Client: My target is the bacterial mRNA interferase MqsR: MEKNKPHCPLQRVKELISEGRFNMTKTATASAAALDFTEEAVMQELLALNRGEFYKSMTTYNNHKVWQDVYRHASAVGMLYVKLTVIEDVLLVSFKELKNDLS

My starting binder is a nanobody: QVKLQESGGGLVQPGGSLRLSCASSVPVSSLVVTGWYRQAPGKQRELVAGITGGGTTYYADSVKGRFTISRDDAKNTVFLQMNSLTTEDTAVYYCNALRYSGGRFTVYWGQGTQVTVSS

Structure prediction before any mutation:
Amino acid sequence: MEKNKPHCPLQRVKELISEGRFNMTKTATASAAALDFTEEAVMQELLALNRGEFYKSMTTYNNHKVWQDVYRHASAVGMLYVKLTVIEDVLLVSFKELKNDLS
Amino acid sequence: QVKLQESGGGLVQPGGSLRLSCASSVPVSSLVVTGWYRQAPGKQRELVAGITGGGTTYYADSVKGRFTISRDDAKNTVFLQMNSLTTEDTAVYYCNALRYSGGRFTVYWGQGTQVTVSS
Repeated sequence: MEKNKPHCPLQRVKELISEGRFNMTKTATASAAALDFTEEAVMQELLALNRGEFYKSMTTYNNHKVWQDVYRHASAVGMLYVKLTVIEDVLLVSFKELKNDLS
Repeated sequence: QVKLQESGGGLVQPGGSLRLSCASSVPVSSLVVTGWYRQAPGKQRELVAGITGGGTTYYADSVKGRFTISRDDAKNTVFLQMNSLTTEDTAVYYCNALRYSGGRFTVYWGQGTQVTVSS
């Protein structure tokens, strides 16, 4: 399922990140490292997200009750596809180069 | 250990201004983020503003346009300039910092400084 409104307000995401309440999936970690981002640099990019970069919110294939917010983020290294969810803490699910065929 | 010391709180009339300072025991540029939270009586602590080690700033919606976060790297100090204050801004303001070292994140908090906006 998809919707055009963030499931978690960006201000709340930044609150959690600034309190160190942040994790990355193995996939997001590997993708970020391939772009030469340390975990610290990833967190700084997430703190730099703006509301206008929000693209969509979507449920996971395996769990229709878990919403993930997607941002198309302009960074110094180019456009990034950023996908995150908030259960208790922020979980970064995707952090990769935005390509024309990504949705 | 990172030590944070706030100063600059006080009593101010609505429409007035205050400038808060947060002196850090380490360079602010070495921290993932340094920022300000506030907590009013009976309310949850909320984010006010932050500045990353790289210099990117962000603000809560309720303060955007009225508050400005900045830093002086030579003094290891972060400032919060608060303009156009209202009674809704009355709270204890806490400096916080997030440090990444040794593969882990650690959060540090100051003791807080009271800001009271009252006629």

How does it sit on the target?

Consultant: Every structure and binding effect here is a computational prediction, with no experimental measurement behind it. Numbering runs sequentially along each chain, without an antibody scheme, and residues are the binder's unless I assign them to the target.

The nanobody covers two mostly helical stretches of the target, Q11 to G20 and E39 to R51. In CDR1, V32 rests on target E40, and V33 on target S18 and L47. In CDR2, T52, T56 and Y58 together cover target K14, Q44, L47 and A48. In CDR3, L98 and V107 meet target G20 and E19, while Y100 and F105 reach target E39, E40 and M43. The framework joins in: Y37 hydrogen-bonds to target S18, E19 and the E15 backbone, and D61 forms a salt bridge with target R51.

Client: The first step changes S to T at position 29 and G to I at position 54. Does this variant bind less or more avidly than the start?

Consultant: S29 has no steady contact, and G54 only grazes target Q44. The variant is predicted to bind more avidly. T29 still makes no lasting contact, but I54 lies against target Q44, and Y37 gains packing on target E15. The new side chain at 54 is the likelier cause, though the edits are not separated. Both carry forward into the reference, meaning the best design so far.

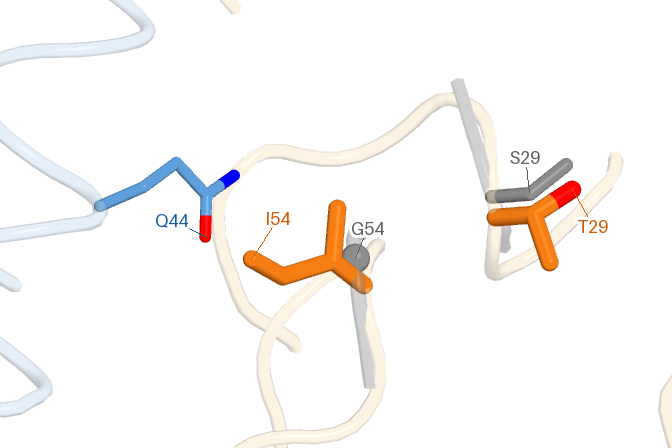
G to I at position 54 and S to T at position 29 with target Q44, old side chains in gray, new in orange and target residues in blue. Throughout, dashed lines are the polar contacts of just the one model drawn; a bond that most other predictions lack is treated as absent in the text.

Client: With Y to N at position 58 and V to F at position 107, is binding tightened or loosened?

Consultant: Y58 lies on target K14 and L47, and V107 on target E19. Binding is greatly loosened, by the look of the prediction. No reliable pose emerges, so I cannot describe new contacts or divide the blame.

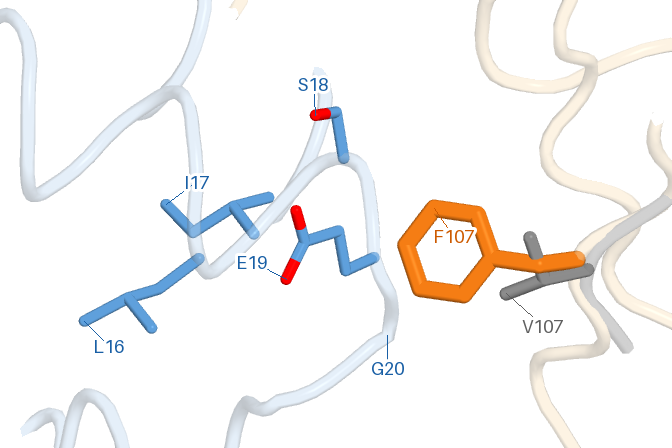
V to F at position 107, overlaid on the reference pose, with target residues L16 to G20.

Client: My colleague thinks Y to H at position 100 binds more poorly than the reference. Is that true?

Consultant: Y100 rests on target E40. No, predicted binding is comparable. H100 only brushes target E39 and E40, suggesting that close packing here contributes little. The reference keeps Y100.

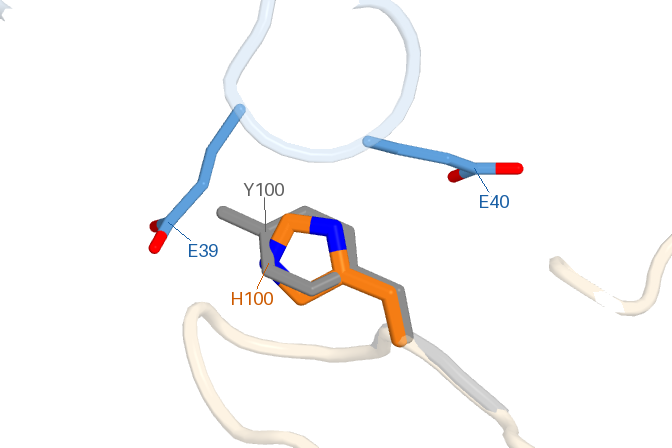
Y to H at position 100, with target E39 and E40.

Client: Does V to L at position 33 make the nanobody bind less or more avidly?

Consultant: V33 touches target S18 and L47. Less avidly, according to the prediction. L33 keeps only target S18, T52 also loses target L47, and the hydrogen bond to target S18 passes from Y37 to Y58. The longer side chain probably shifts a closely fitted patch.

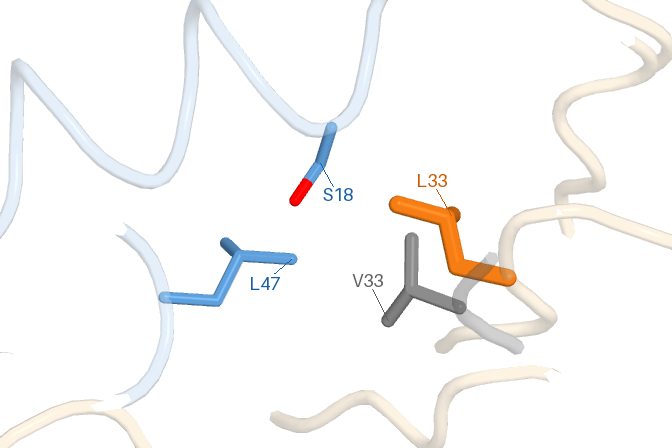
V to L at position 33, with target S18 and L47.

Client: With L to F at position 98, is binding tightened or loosened?

Consultant: In the reference, L98 nestles against target S18, G20 and M43. Predicted binding is sharply loosened, and the variant has no dependable pose. Glycine lets a neighbor come close to its backbone, and a rigid ring may not fit there as leucine does.

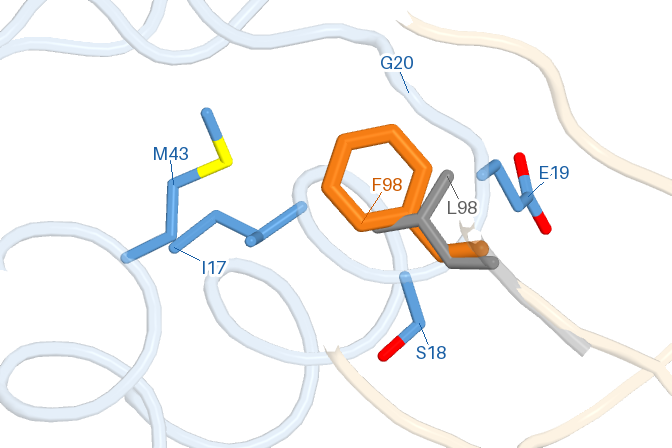
L to F at position 98, with target I17 to G20 and M43.

Client: Next come V to Y at position 32 and T to I at position 52. Is my colleague right to expect poorer binding?

Consultant: V32 touches target E40 and T52 touches target L47; both hydrogen-bond to target Q44, V32 through its backbone. Yes, computed binding is far poorer, with no trustworthy pose. Crowding at 32 or loss of the hydroxyl at 52 could be responsible.

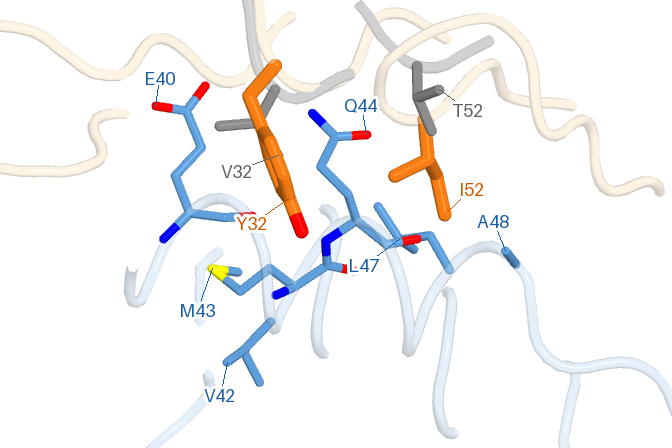
V to Y at position 32 and T to I at position 52, overlaid on the reference pose, with target residues including E40, Q44 and L47.

Client: Does the variant with Y to W at position 58 bind less or more avidly?

Consultant: Y58 spans target K14 and L47. Less avidly, in the prediction. W58 keeps both partners, but Y37 loses its hydrogen bond to target S18, Y100 trades packing on target E40 for a hydrogen bond to target E39, and F105 reaches target G20. The larger ring may nudge the whole interface.

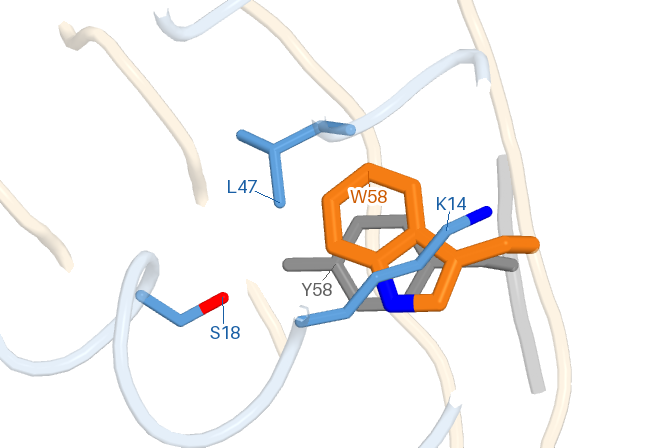
Y to W at position 58, with target K14, S18 and L47.

Client: Does T to K at position 52 tighten or loosen binding?

Consultant: T52 hydrogen-bonds to target Q44 and leans on target L47. The edit loosens modelled binding severely, leaving no convincing pose. A long, charged lysine probably cannot be housed where the short threonine sits.

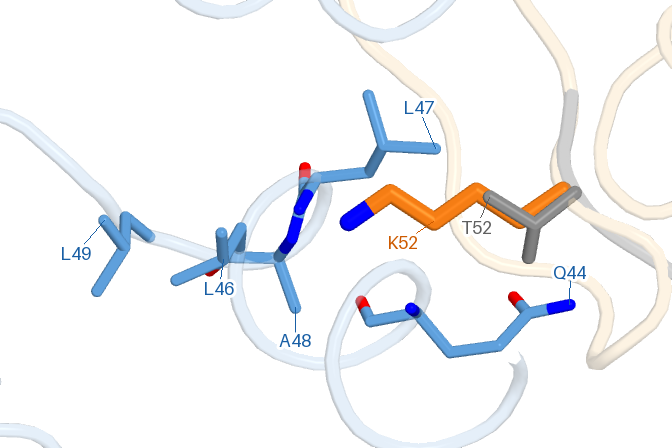
T to K at position 52, overlaid on the reference pose, with target Q44 and L46 to L49.

Client: Is it true, as my colleague thinks, that Y to V at position 58 weakens binding?

Consultant: This again replaces the ring on target K14 and L47. Yes, predicted binding is much weaker. V58 makes no steady contact, and Y37 loses its packing on target E15 and its hydrogen bond to target S18. Valine seems too short to bridge the gap.

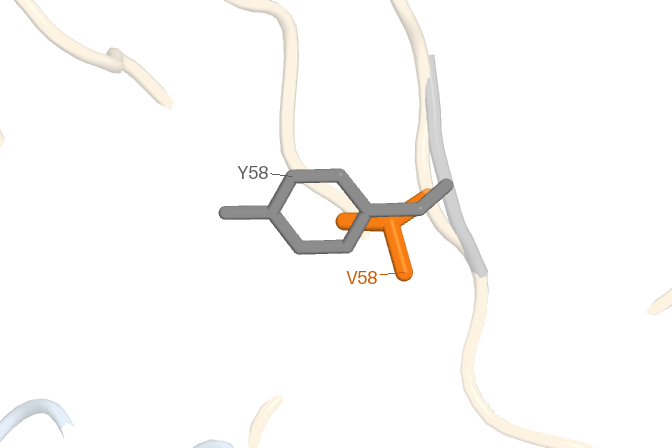
Y to V at position 58, with the previous binder overlaid on the new pose and no target residue near enough to draw.

Client: And T to V at position 56: does it bind less or more avidly?

Consultant: T56 sits against target A48. Equally avidly, as near as the prediction tells. The similarly shaped V56 keeps that contact, so the hydroxyl appears dispensable. The reference retains T56.

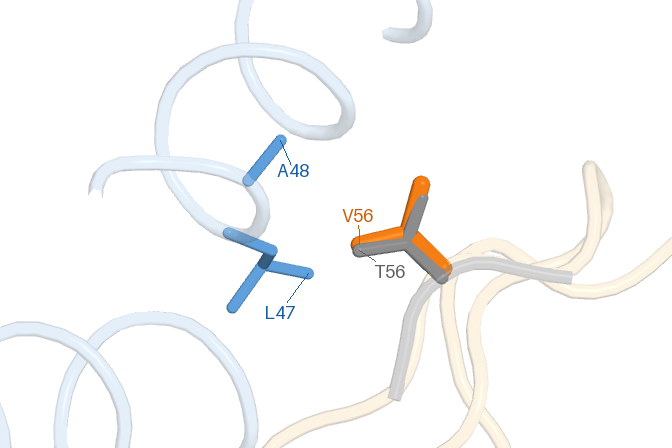
T to V at position 56, with target L47 and A48.

Client: With Y to F at position 100, is binding tightened or loosened?

Consultant: Y100 lies against target E40. Seemingly neither, in the prediction. F100 touches the same residue, suggesting that this hydroxyl also adds little. The edit is not kept.

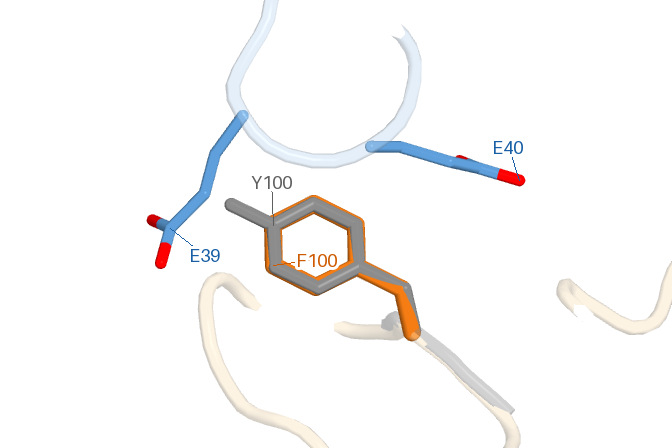
Y to F at position 100, with target E39 and E40.

Client: My colleague expects poorer binding from I to Y at position 54. What is your opinion?

Consultant: I54 covers target Q44. Computed binding is comparable. Y54 covers it too, while Y100 gains a hydrogen bond to target E39 and F105 touches target F22. These additions bring no evident benefit, and I54 stays.

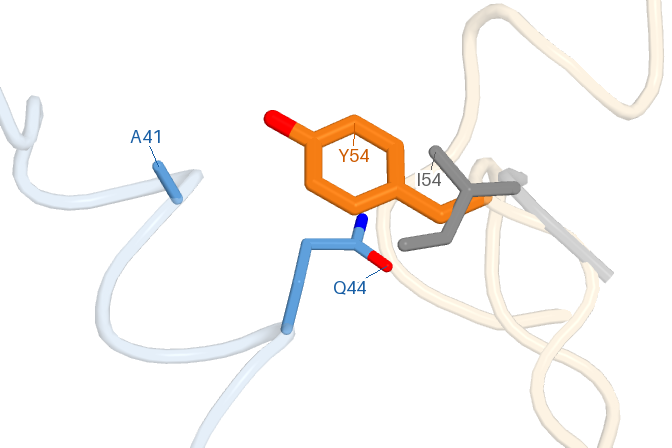
I to Y at position 54, with target A41 and Q44.

Client: With I to F at position 54 instead, does the nanobody bind less or more avidly?

Consultant: The isoleucine's partner is again target Q44. About equally avidly, as modelled. F54 keeps that packing and adds a backbone hydrogen bond to the same residue, while Y37 and Y100 lose packing on target E15 and E40 respectively. This position seems to accept various bulky side chains, and the reference is unchanged.

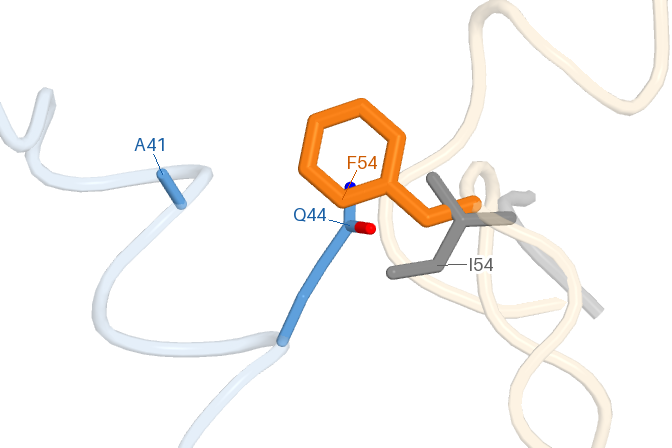
I to F at position 54, with target A41 and Q44.

Client: With Y to F at position 58, is binding tightened or loosened?

Consultant: Y58 rests on target K14 and L47. Tightened, by the look of the prediction, so F58 joins the reference. It holds both contacts, although Y37 loses its hydrogen bond to target S18. That bond also disappears with tryptophan and valine, so its loss alone cannot explain their results. My inference is that a six-membered ring fits these lysine and leucine carbons, and suits them better without a polar hydroxyl.

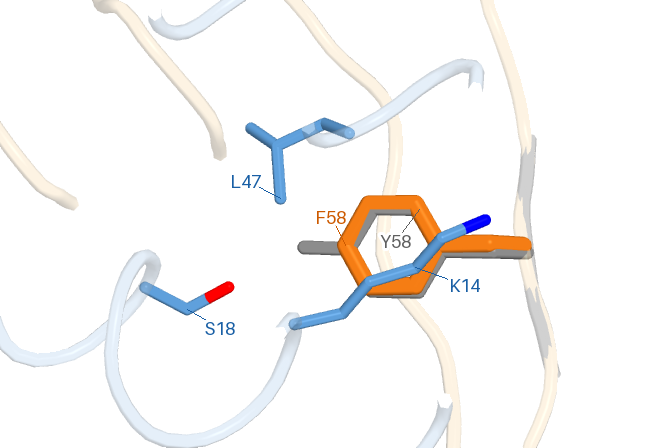
Y to F at position 58, with target K14, S18 and L47.

Client: The next step pairs N to I at position 96 with L to Y at position 98. Does it bind more poorly, as my colleague thinks?

Consultant: In this reference, N96 hydrogen-bonds to the backbone of target S18, and L98 touches target G20. Yes, predicted binding is far poorer, and no pose is credible. Isoleucine's side chain cannot make that bond, and tyrosine again puts a ring at 98; either could be to blame.

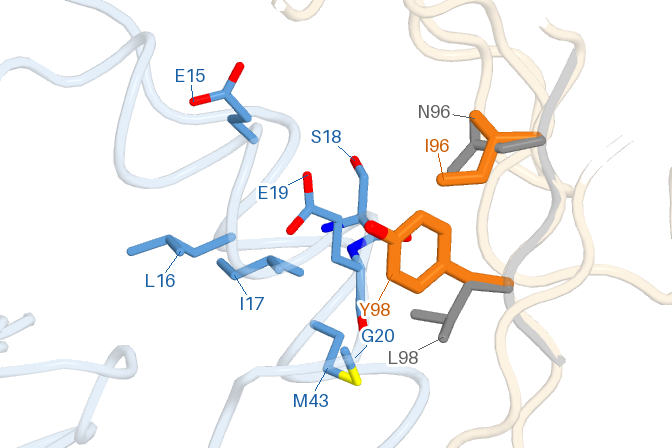
N to I at position 96 and L to Y at position 98, overlaid on the reference pose, with target E15 to G20 and M43.

Client: With F58 in place, does Y to H at position 100 bind less or more avidly?

Consultant: Y100 now contacts both target E39 and E40. About equally avidly, the prediction says. H100 merely skims them, which again suggests a tolerant position. Y100 stays.

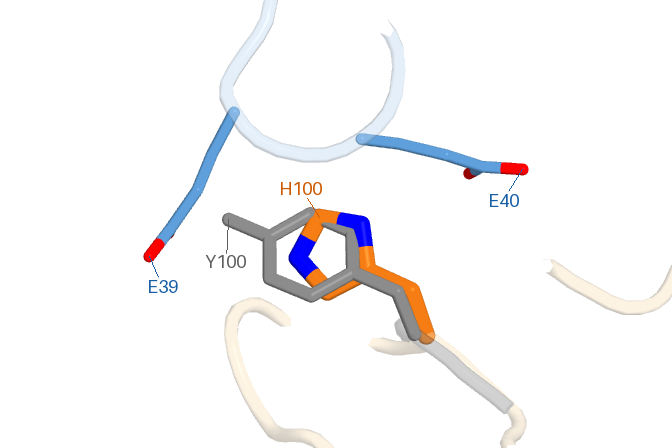
Y to H at position 100, beside target E39 and E40.

Client: On this reference, does L to F at position 98 tighten or loosen binding?

Consultant: L98 sits on target G20. Modelled binding is greatly loosened. F98 touches target S18, G20 and M43, but Y37 loses its hydrogen bond to target E19. Touching more residues need not mean fitting better, and the ring may wedge the neighboring surfaces apart.

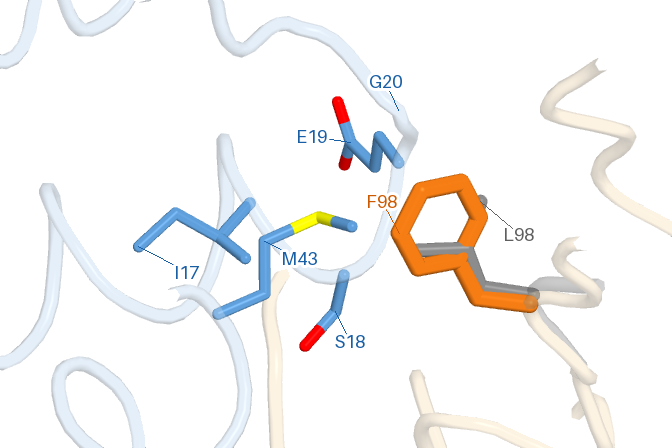
L to F at position 98, beside target I17 to G20 and M43.

Client: Is my colleague right that F to L at position 105 binds more poorly than the reference?

Consultant: F105 lies on target E39 and M43. No, the variant is predicted to bind more strongly, and it becomes the reference. L105 contacts target G20 and M43, and both V32 and Y100 gain contact with target M43. The smaller side chain probably lets the loops close around that nonpolar methionine.

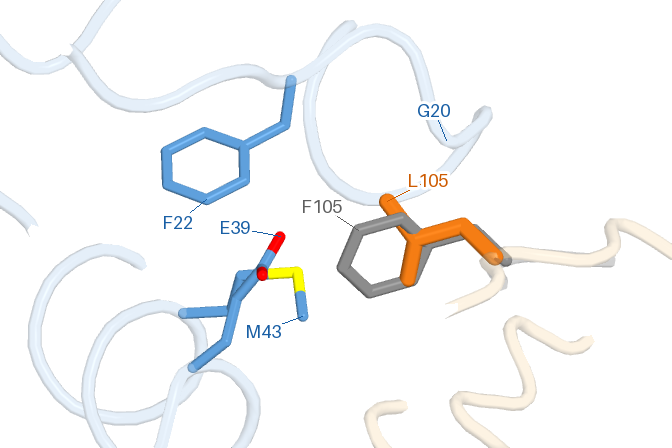
F to L at position 105, with target G20, F22, E39 and M43.

Client: Which design is best overall?

Consultant: This one, predicted to bind far more strongly than the start: QVKLQESGGGLVQPGGSLRLSCASSVPVTSLVVTGWYRQAPGKQRELVAGITGIGTTFYADSVKGRFTISRDDAKNTVFLQMNSLTTEDTAVYYCNALRYSGGRLTVYWGQGTQVTVSS

It carries S to T at position 29, G to I at position 54, Y to F at position 58 and F to L at position 105. Its interface is modelled with confidence.

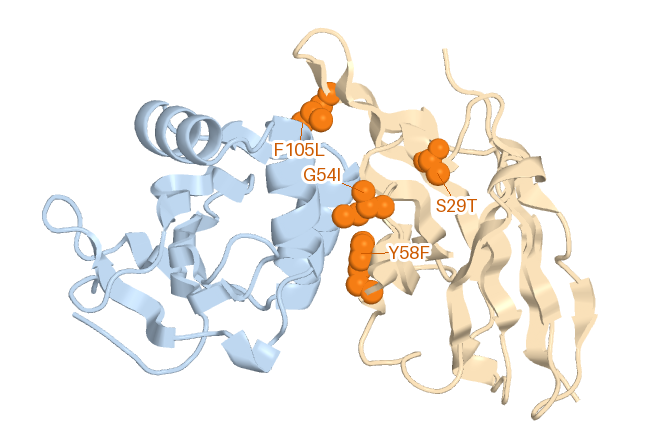
The whole final complex, with the target pale blue, the binder pale orange and side chains that differ from the start as orange spheres.

Client: So what does this target want from a binder?

Consultant: The predictions favor nonpolar side chains of closely matched size: phenylalanine at 58 on target K14 and L47, valine at 33 on target S18 and L47, and leucines at 98 and 105 around target G20 and M43. A bulky residue at 54 appears to suit target Q44. Polar contacts from Y37, D61 and N96 accompany this packing, though no step isolates their value. Positions 56 and 100 tolerate conservative edits.

They disfavor aromatic rings at 98, leucine at 33, lysine in place of the small threonine at 52, and either valine or tryptophan at 58. Larger residues at 32 and 107 and isoleucine at 96 are suspect, but appear only in paired edits.